Scientist: The target is an ECF sigma factor: MAALCKSGYTMDTQHKAIRALLSSMAPTRAEEAVRRVGLPSDEETAVLAVDVHGRSCLQVAEQLYVSVDTVKRLRRSAYQKLQDEIYTTR

The starting nanobody binder, numbered sequentially, is: EVQLVESGGRLVRTGGSLRLSCAASGSTSSIVIIGWFRQAPGKEREVVALIFPRYEVTWHADFVKGRFTISRDNAKNTVYLQMNSLKPEDTAVYYCAALLRRVNGWYWGQGTQVTVSS

In silico complex, binder last:
Amino acid sequence: MAALCKSGYTMDTQHKAIRALLSSMAPTRAEEAVRRVGLPSDEETAVLAVDVHGRSCLQVAEQLYVSVDTVKRLRRSAYQKLQDEIYTTR
Amino acid sequence: EVQLVESGGRLVRTGGSLRLSCAASGSTSSIVIIGWFRQAPGKEREVVALIFPRYEVTWHADFVKGRFTISRDNAKNTVYLQMNSLKPEDTAVYYCAALLRRVNGWYWGQGTQVTVSS
């Protein structure tokens, strides 16, 4: 069977790959990779805190004065941009 | 654009070891992620281990940590999955898969069956 660009997989598979990448790097290296994307500041803050530095969504929600659901939405939006950057690297 | 050919799947006993191979050909320089997925009967396909060539890092799912090791031989464009301490729950079709620079597309091999018996 020829390889498919898309097959029954959702964006969750790509998000899992992004988390795998960030968690496999030293924190300082992961932080540099995230910052190079040029995310909106609230998205960057959420991703760095949760996915690079391991803070809970609740802790980040308190820091940013937003709901936990908002933190989750910020991370989801950021992940779309991260995958675009990773797949089109310079 | 790439072709992926798996080999090495077979019947093995619980506690045994097996090495899977995935030969990649074609536009291999465009690969940004390559690795192994598996699908057991009645379950969703799940990621087992990944290599990110540009970043020179590997990742393994928690359920195989310490037992499976992904590696590659750049000279041969071949990716391996060394599987140790096999358990019946590792029984599945194992797929080599690669994500190329172009978005929203995974290339898949045909799959290789691994069966772990008591």

Colleague: Every structure and effect here is computed, and none is confirmed by experiment.

Scientist: What does p.Leu50Val/p.Phe52Trp do to the binder? In CDR2, Leu50 rests on target Ala17, and Phe52 on target Ala17, Ala20 and Leu21.

Colleague: It is predicted to weaken binding, so the starting design remains the incumbent. No reliable pose emerges, but the small target alanines may demand a closely matched shape.

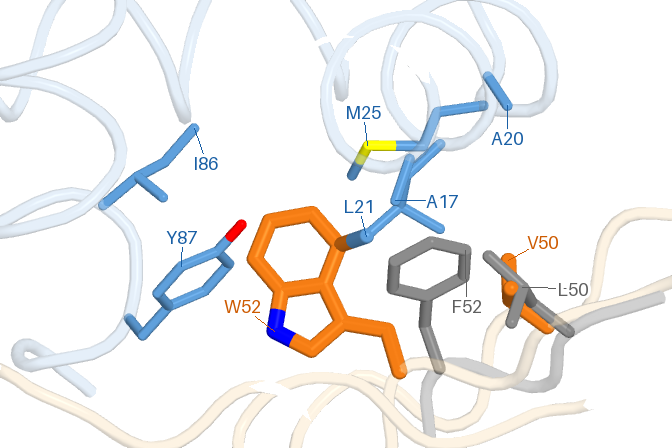
p.Leu50Val/p.Phe52Trp near target Ala17, Ala20 and Leu21, with old side chains gray, new ones orange and target residues blue. Dashes in these pictures mark polar contacts in a single prediction; the text goes by what most predictions agree on, which may be fewer bonds.

Scientist: And p.Phe52Ile/p.Arg101Leu/p.Tyr107Leu? Besides that ring, it changes CDR3, where Arg101 grazes target Tyr87, Thr88 and Thr89, and binder Tyr107 has no lasting contact.

Colleague: Computed binding goes down. The placement is uncertain, though branched isoleucine may be a poor substitute for a flat ring.

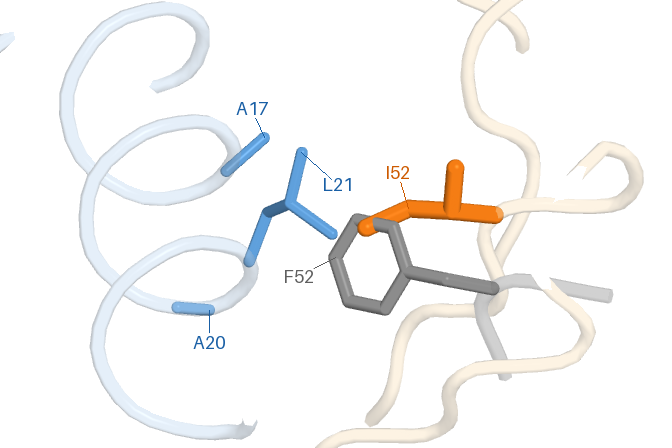
p.Phe52Ile beside target Ala17, Ala20 and Leu21.

Scientist: What about p.Leu50Asp/p.Phe52Trp, again at the pair covering target Ala17?

Colleague: A large predicted loss, with no dependable pose. It fares worse than the design pairing Val50 with Trp52, suggesting a cost for burying charge on this nonpolar patch.

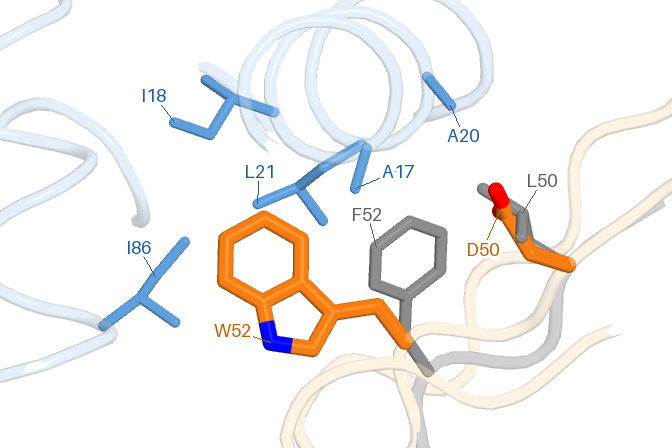
p.Leu50Asp/p.Phe52Trp near target Ala17, Ala20 and Leu21.

Scientist: Take p.Val32Lys/p.Gly105Tyr/p.Trp106Ile. Val32 in CDR1 meets target Tyr87; in CDR3, Gly105 brushes target Lys6 and Trp106 lies against target Thr13.

Colleague: Predicted binding is reduced. Without a trustworthy pose, the contacts cannot say which replacement is responsible.

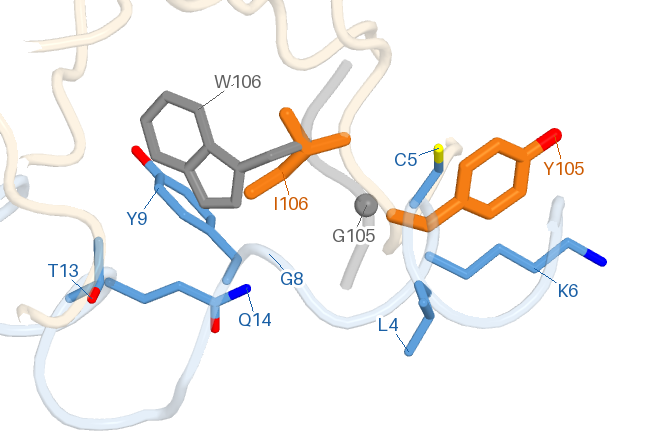
p.Gly105Tyr/p.Trp106Ile near target Lys6, Thr13 and Gln14.

Scientist: How does p.Val57Leu/p.Gly105Ala/p.Trp106Phe fare? It changes those same CDR3 positions and CDR2's Val57, which touches target Ser24.

Colleague: Predicted binding is essentially unchanged, and the incumbent stays. In a shifted pose, Phe106 meets target Thr13 and Gln14, while the other new side chains hardly engage. New hydrogen bonds to target Gln14, Gln83 and Ile86 may offset lost framework packing on target Tyr9.

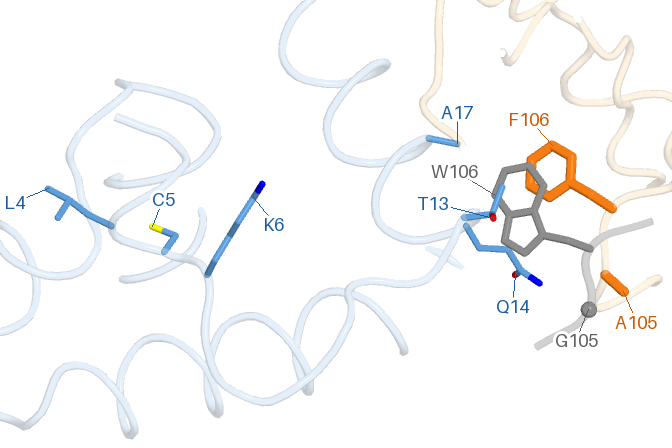
p.Gly105Ala/p.Trp106Phe near target Thr13 and Gln14.

Scientist: And p.Phe52Leu/p.Arg101Ile, replacing the ring over target Ala20 and the arginine skimming target Thr88?

Colleague: This design is predicted to weaken binding. Its pose is unresolved, but leucine keeps position 52 nonpolar, hinting that hydrophobicity alone is insufficient.

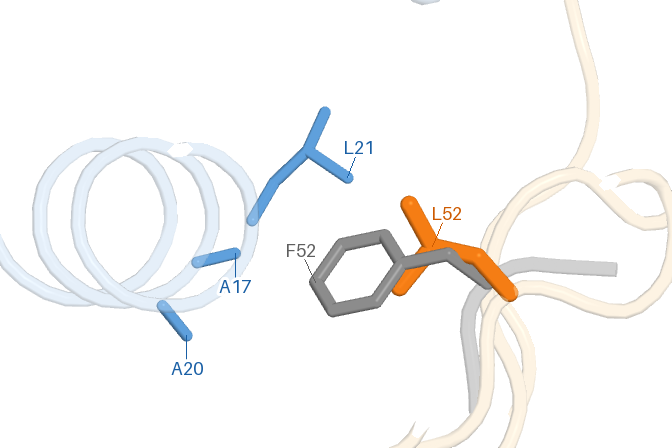
p.Phe52Leu laid onto the earlier design's pose, beside target Ala17, Ala20 and Leu21.

Scientist: What of p.Phe52Asn/p.Trp106Glu, at the aromatics facing target Ala20 and Thr13?

Colleague: A predicted loss, with no settled placement. Smaller polar groups probably cover the helix less well and are costly to strip of water.

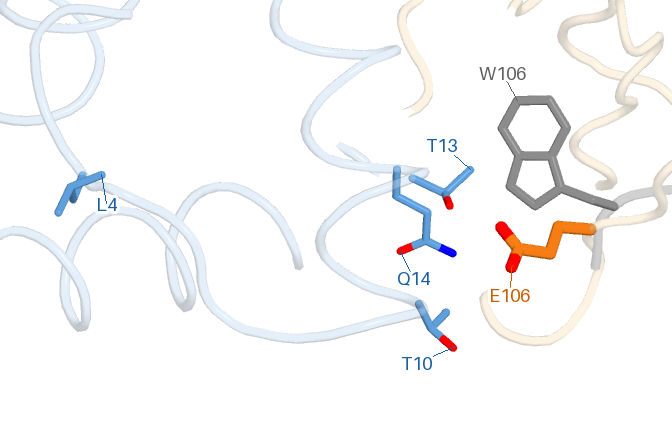
p.Trp106Glu near target Thr10, Thr13 and Gln14.

Scientist: Consider p.Tyr55Phe/p.Trp106Phe. Tyr55 in CDR2 touches target Leu21 and Met25, with a backbone hydrogen bond to target Arg29; binder Trp106 sits on target Thr13.

Colleague: A large predicted gain makes this the incumbent. Phe55 keeps those contacts and adds target Ala33, Ile86, Tyr87 and Thr89, while Phe106 meets target Thr13 and Gln14. The pose shifts: binder Phe52 trades target Ala17 for Tyr87, and the framework leaves target Tyr9. Shedding the hydroxyl may let ring 55 settle among nonpolar neighbours, although neither replacement is isolated.

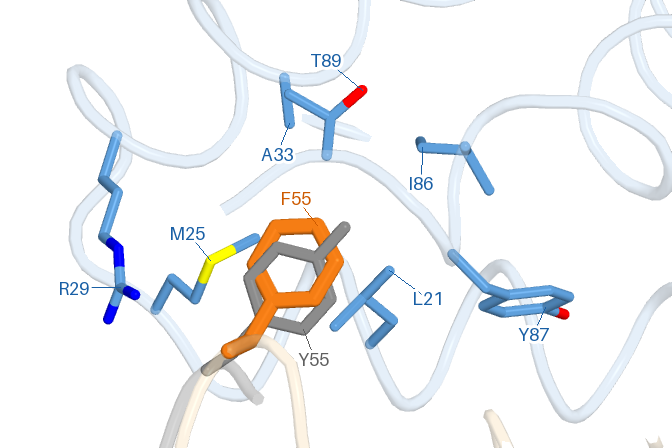
p.Tyr55Phe among target Leu21, Met25, Ala33, Ile86 and Tyr87.

Scientist: From there, what does p.Phe52Gly/p.Leu99Met/p.Arg102Asn do? Phe52 now contacts target Ala20, Leu21 and Tyr87. In CDR3, Leu99 also meets that tyrosine, and Arg102 has no regular partner.

Colleague: Computed binding drops sharply. No pose is reliable, but glycine removes the whole side chain and plausibly leaves a cavity.

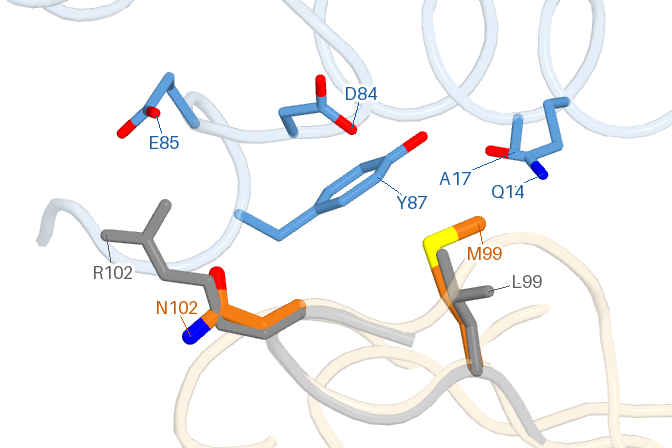
p.Leu99Met/p.Arg102Asn laid onto the earlier design's pose, near target Asp84, Glu85 and Tyr87.

Scientist: And p.Leu50His/p.Phe55Leu/p.Arg102Lys? Leu50 covers target Ala17, Phe55 fills the pocket around target Met25 and Ile86, and binder Arg102 is free.

Colleague: Predicted binding is greatly reduced. His50 still meets target Ala17, and Lys102 gains target Asp84, but Leu55's packing shrinks to target Leu21 and Tyr87. Binder Ile33, Phe52 and Leu99 all lose that tyrosine. Its lost coverage and a polar histidine on a nonpolar patch may both contribute.

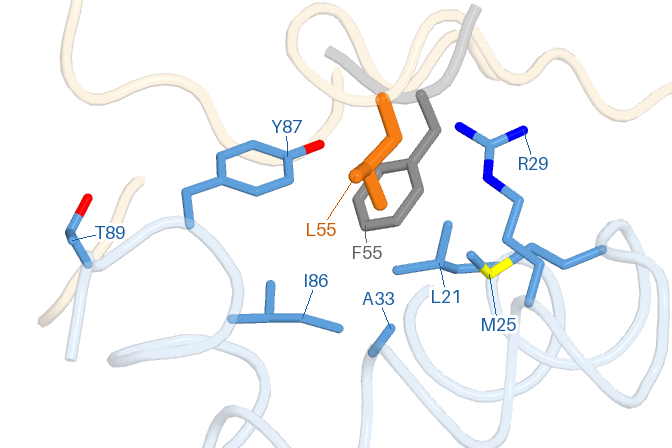
p.Phe55Leu among target Leu21, Met25, Ile86 and Tyr87.

Scientist: What happens with p.Leu50Gly/p.Thr58Phe/p.Arg102Lys? Alongside the same leucine and arginine, it replaces CDR2's Thr58, which just reaches target Ser24.

Colleague: It is predicted to weaken binding markedly. The placement is unclear, though glycine could leave target Ala17 poorly covered and loosen the strand.

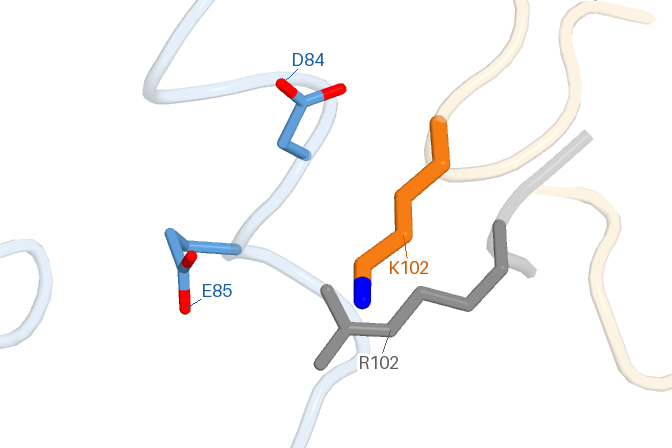
p.Arg102Lys near target Asp84 and Glu85.

Scientist: How about p.Ile33Val/p.Arg101Ser/p.Phe106Trp? Ile33 in CDR1 touches target Tyr87, Arg101 now rests on target Thr88, and Phe106 on target Thr13 and Gln14.

Colleague: Computed binding goes up, and this design becomes the incumbent. Val33 keeps target Tyr87, while Ser101 only grazes target Thr88. The restored Trp106 adds target Ala17 and a hydrogen bond to target Thr13. Elsewhere, binder Arg45, Phe52 and Arg54 pick up target Tyr9, Ala17 and Thr88, respectively. Tryptophan's ring NH, which phenylalanine lacks, may help, but the gain belongs to the combination.

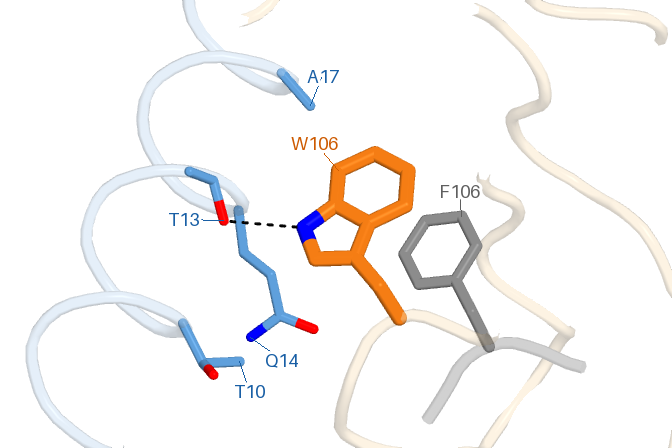
p.Phe106Trp beside target Thr13, Gln14 and Ala17.

Scientist: What does p.Phe52Leu/p.Phe55Lys do? Both rings contact target Leu21 and Tyr87, among others.

Colleague: Predicted binding falls steeply. The binder adopts a different pose, with Leu52 on target Ala17 and Tyr87, and Lys55 scarcely reaching target Gln14 and Gln83. The nonpolar pocket probably disfavors a charge.

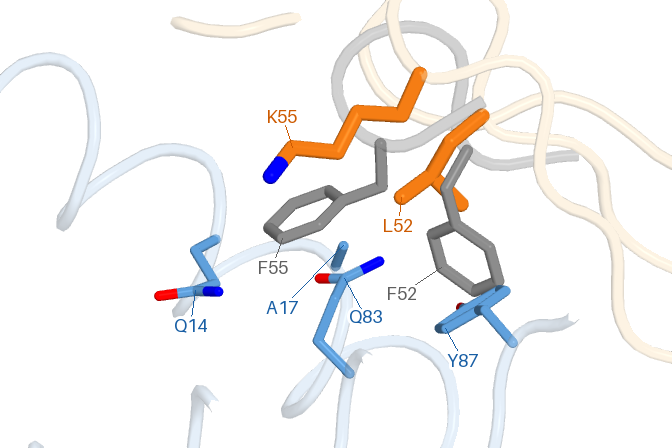
p.Phe52Leu/p.Phe55Lys near target Gln14, Ala17, Gln83 and Tyr87, with the old binder laid onto the new pose.

Scientist: And p.Val33Tyr/p.Asn104Tyr? Val33 leans on target Tyr87, and CDR3's Asn104 hydrogen-bonds to target Gln14 and Gln83.

Colleague: A large predicted loss. Tyr33 reaches target Ala17 and Tyr87, but binder Tyr104 finds no stable partner, and the shifted pose takes Phe55 off target Ala33. Lost hydrogen bonds and added bulk are both plausible causes.

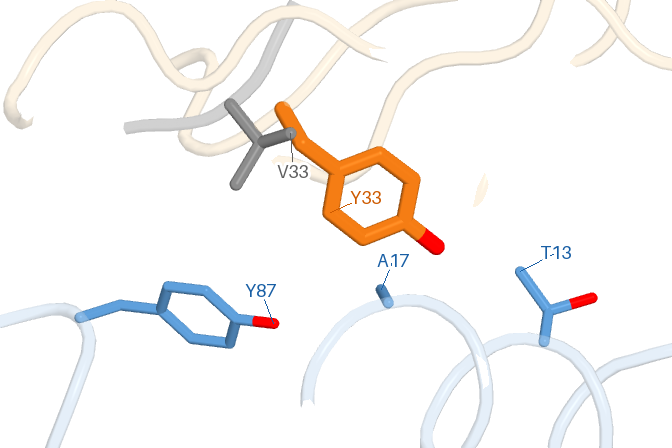
p.Val33Tyr near target Thr13, Ala17 and Tyr87.

Scientist: Consider p.Leu50Phe/p.Phe55Leu/p.Thr58Ile, at the positions facing target Ala17, the Met25 pocket and Ser24.

Colleague: Computed binding holds about level, so the incumbent stays. Leu55 again covers less of the pocket, but Phe50 spans target Ala17 and Ala20, and binder Val57 gains target Leu21. That extra packing may compensate, so leucine at 55 seems tolerable in some settings.

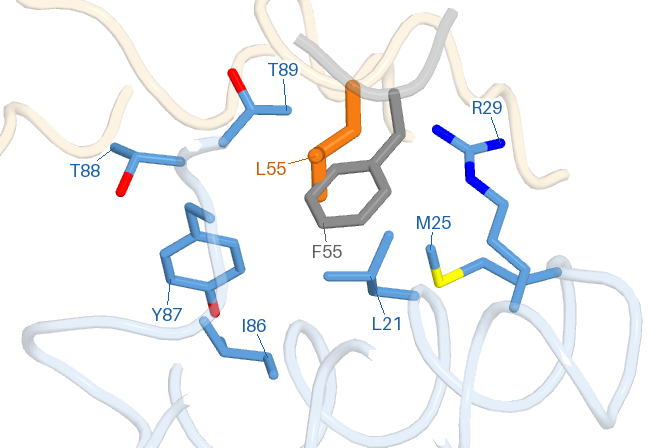
p.Phe55Leu near target Leu21, Met25, Arg29 and Tyr87.

Scientist: What about p.Val33Ile/p.Phe55Tyr? Both binder residues currently touch target Tyr87, and both revert to their starting identities.

Colleague: Predicted binding is much reduced. The pose shifts, Ile33 leaves target Tyr87, and Tyr55 loses target Ala33, Ile86 and Tyr87. Binder Arg54 also approaches the like charge of target Arg90. This again suggests that the pocket disfavors a hydroxyl, although Ile33 may contribute.

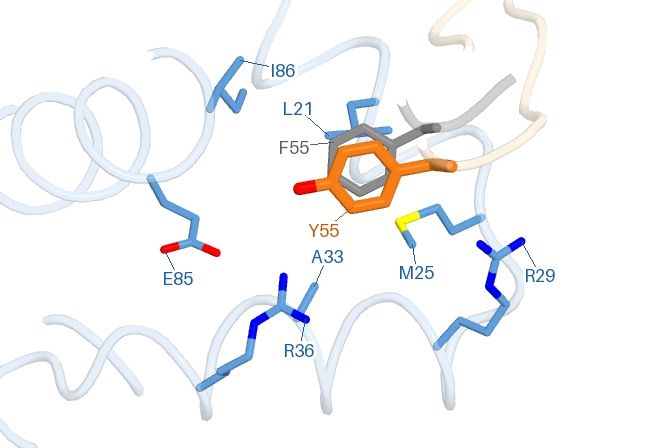
p.Phe55Tyr among target Leu21, Met25, Ala33 and Ile86.

Scientist: And p.Phe52Thr/p.Phe55Arg/p.Trp59Pro? It changes both rings around target Leu21, plus CDR2's Trp59, which covers target Ala20 and Ser24.

Colleague: Computed binding goes far down, with no credible pose. Removing these aromatics probably dismantles the nonpolar core, and proline may distort the backbone.

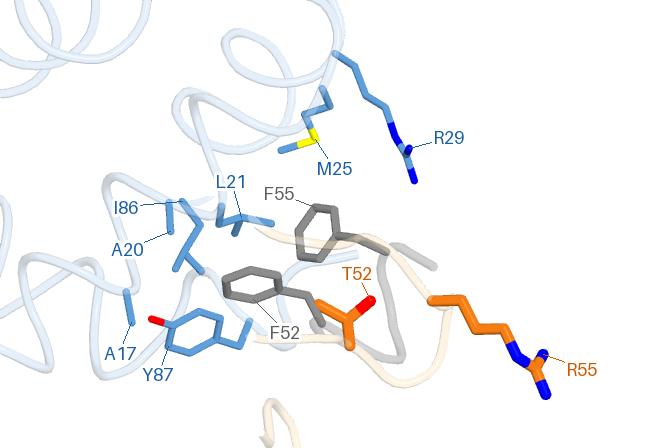
p.Phe52Thr/p.Phe55Arg laid onto the earlier design's pose, near target Ala20, Leu21, Met25 and Tyr87.

Scientist: How does p.Val32Glu/p.Leu99Lys/p.Ser101Thr fare? Val32 meets target Tyr87, Leu99 meets target Gln14 and Tyr87, and Ser101 brushes target Thr88.

Colleague: It is predicted to weaken binding. Glu32 retains the tyrosine, Lys99 keeps only the glutamine, and Thr101 disengages. CDR3 loses hydrogen bonds to target Thr13 and Gln14, which new ones elsewhere, to target Lys16 and Ser23, apparently cannot offset.

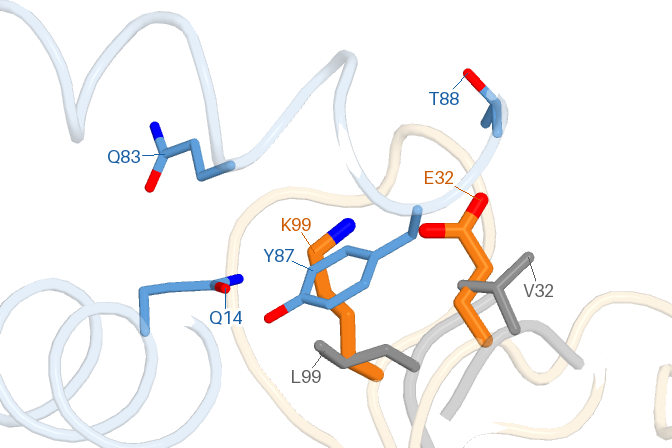
p.Val32Glu/p.Leu99Lys near target Gln14, Gln83 and Tyr87.

Scientist: And p.Asn104Lys/p.Gly105Ser? Asn104 hydrogen-bonds to target Gln14 and Gln83, and Gly105 has a backbone hydrogen bond to target Gln14.

Colleague: The predicted loss is large. Lys104 makes only a backbone hydrogen bond to target Gln14, binder Ser105 has no lasting contact, and the shifted pose sheds packing on target Tyr9, Ala33 and Thr88. The loop may depend on a short amide beside a flexible glycine.

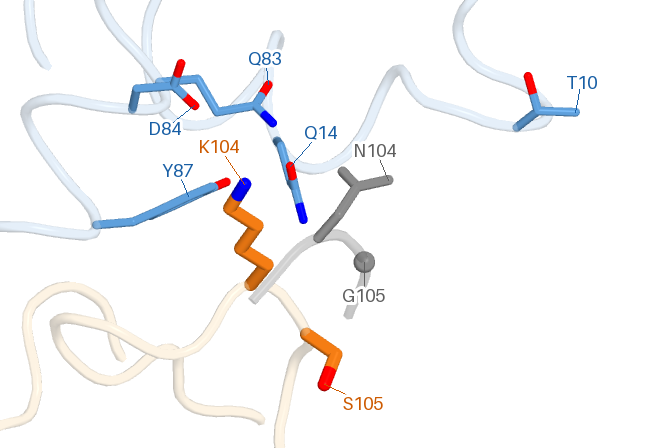
p.Asn104Lys/p.Gly105Ser near target Gln14 and Gln83.

Scientist: Which design comes out best overall?

Colleague: The incumbent, carrying p.Ile33Val/p.Tyr55Phe/p.Arg101Ser, has a confidently modelled interface and greatly improved predicted binding over the start. Its sequence is: EVQLVESGGRLVRTGGSLRLSCAASGSTSSIVVIGWFRQAPGKEREVVALIFPRFEVTWHADFVKGRFTISRDNAKNTVYLQMNSLKPEDTAVYYCAALLSRVNGWYWGQGTQVTVSS

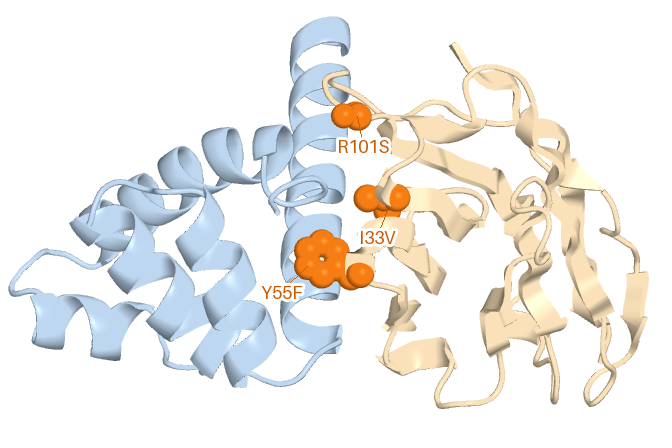
The whole complex, with the target pale blue, the binder pale orange and the p.Ile33Val/p.Tyr55Phe/p.Arg101Ser side chains as orange spheres.

Scientist: What does this target want from a binder?

Colleague: The predictions favor a nonpolar CDR2 face, with Leu50, Phe52 and Trp59 along the target helix from Ala17 to Ser24, and Phe55 in the pocket formed by target Leu21, Met25, Ala33, Ile86 and Tyr87. Every design replacing binder Phe52 shows a predicted loss, whereas Leu55 is tolerated alongside Phe50 and Ile58.

They also favor aliphatic side chains at binder positions 32, 33 and 99 around target Tyr87, and hydrogen bonds from binder Asn104, Gly105 and Trp106 to the target's Thr13, Gln14 and Gln83 patch. They disfavor polar residues or glycine at binder positions 50 and 52, a hydroxyl or positive charge at 55, and bulkier residues at 104. Because the replacements come in groups, each preference remains an inference.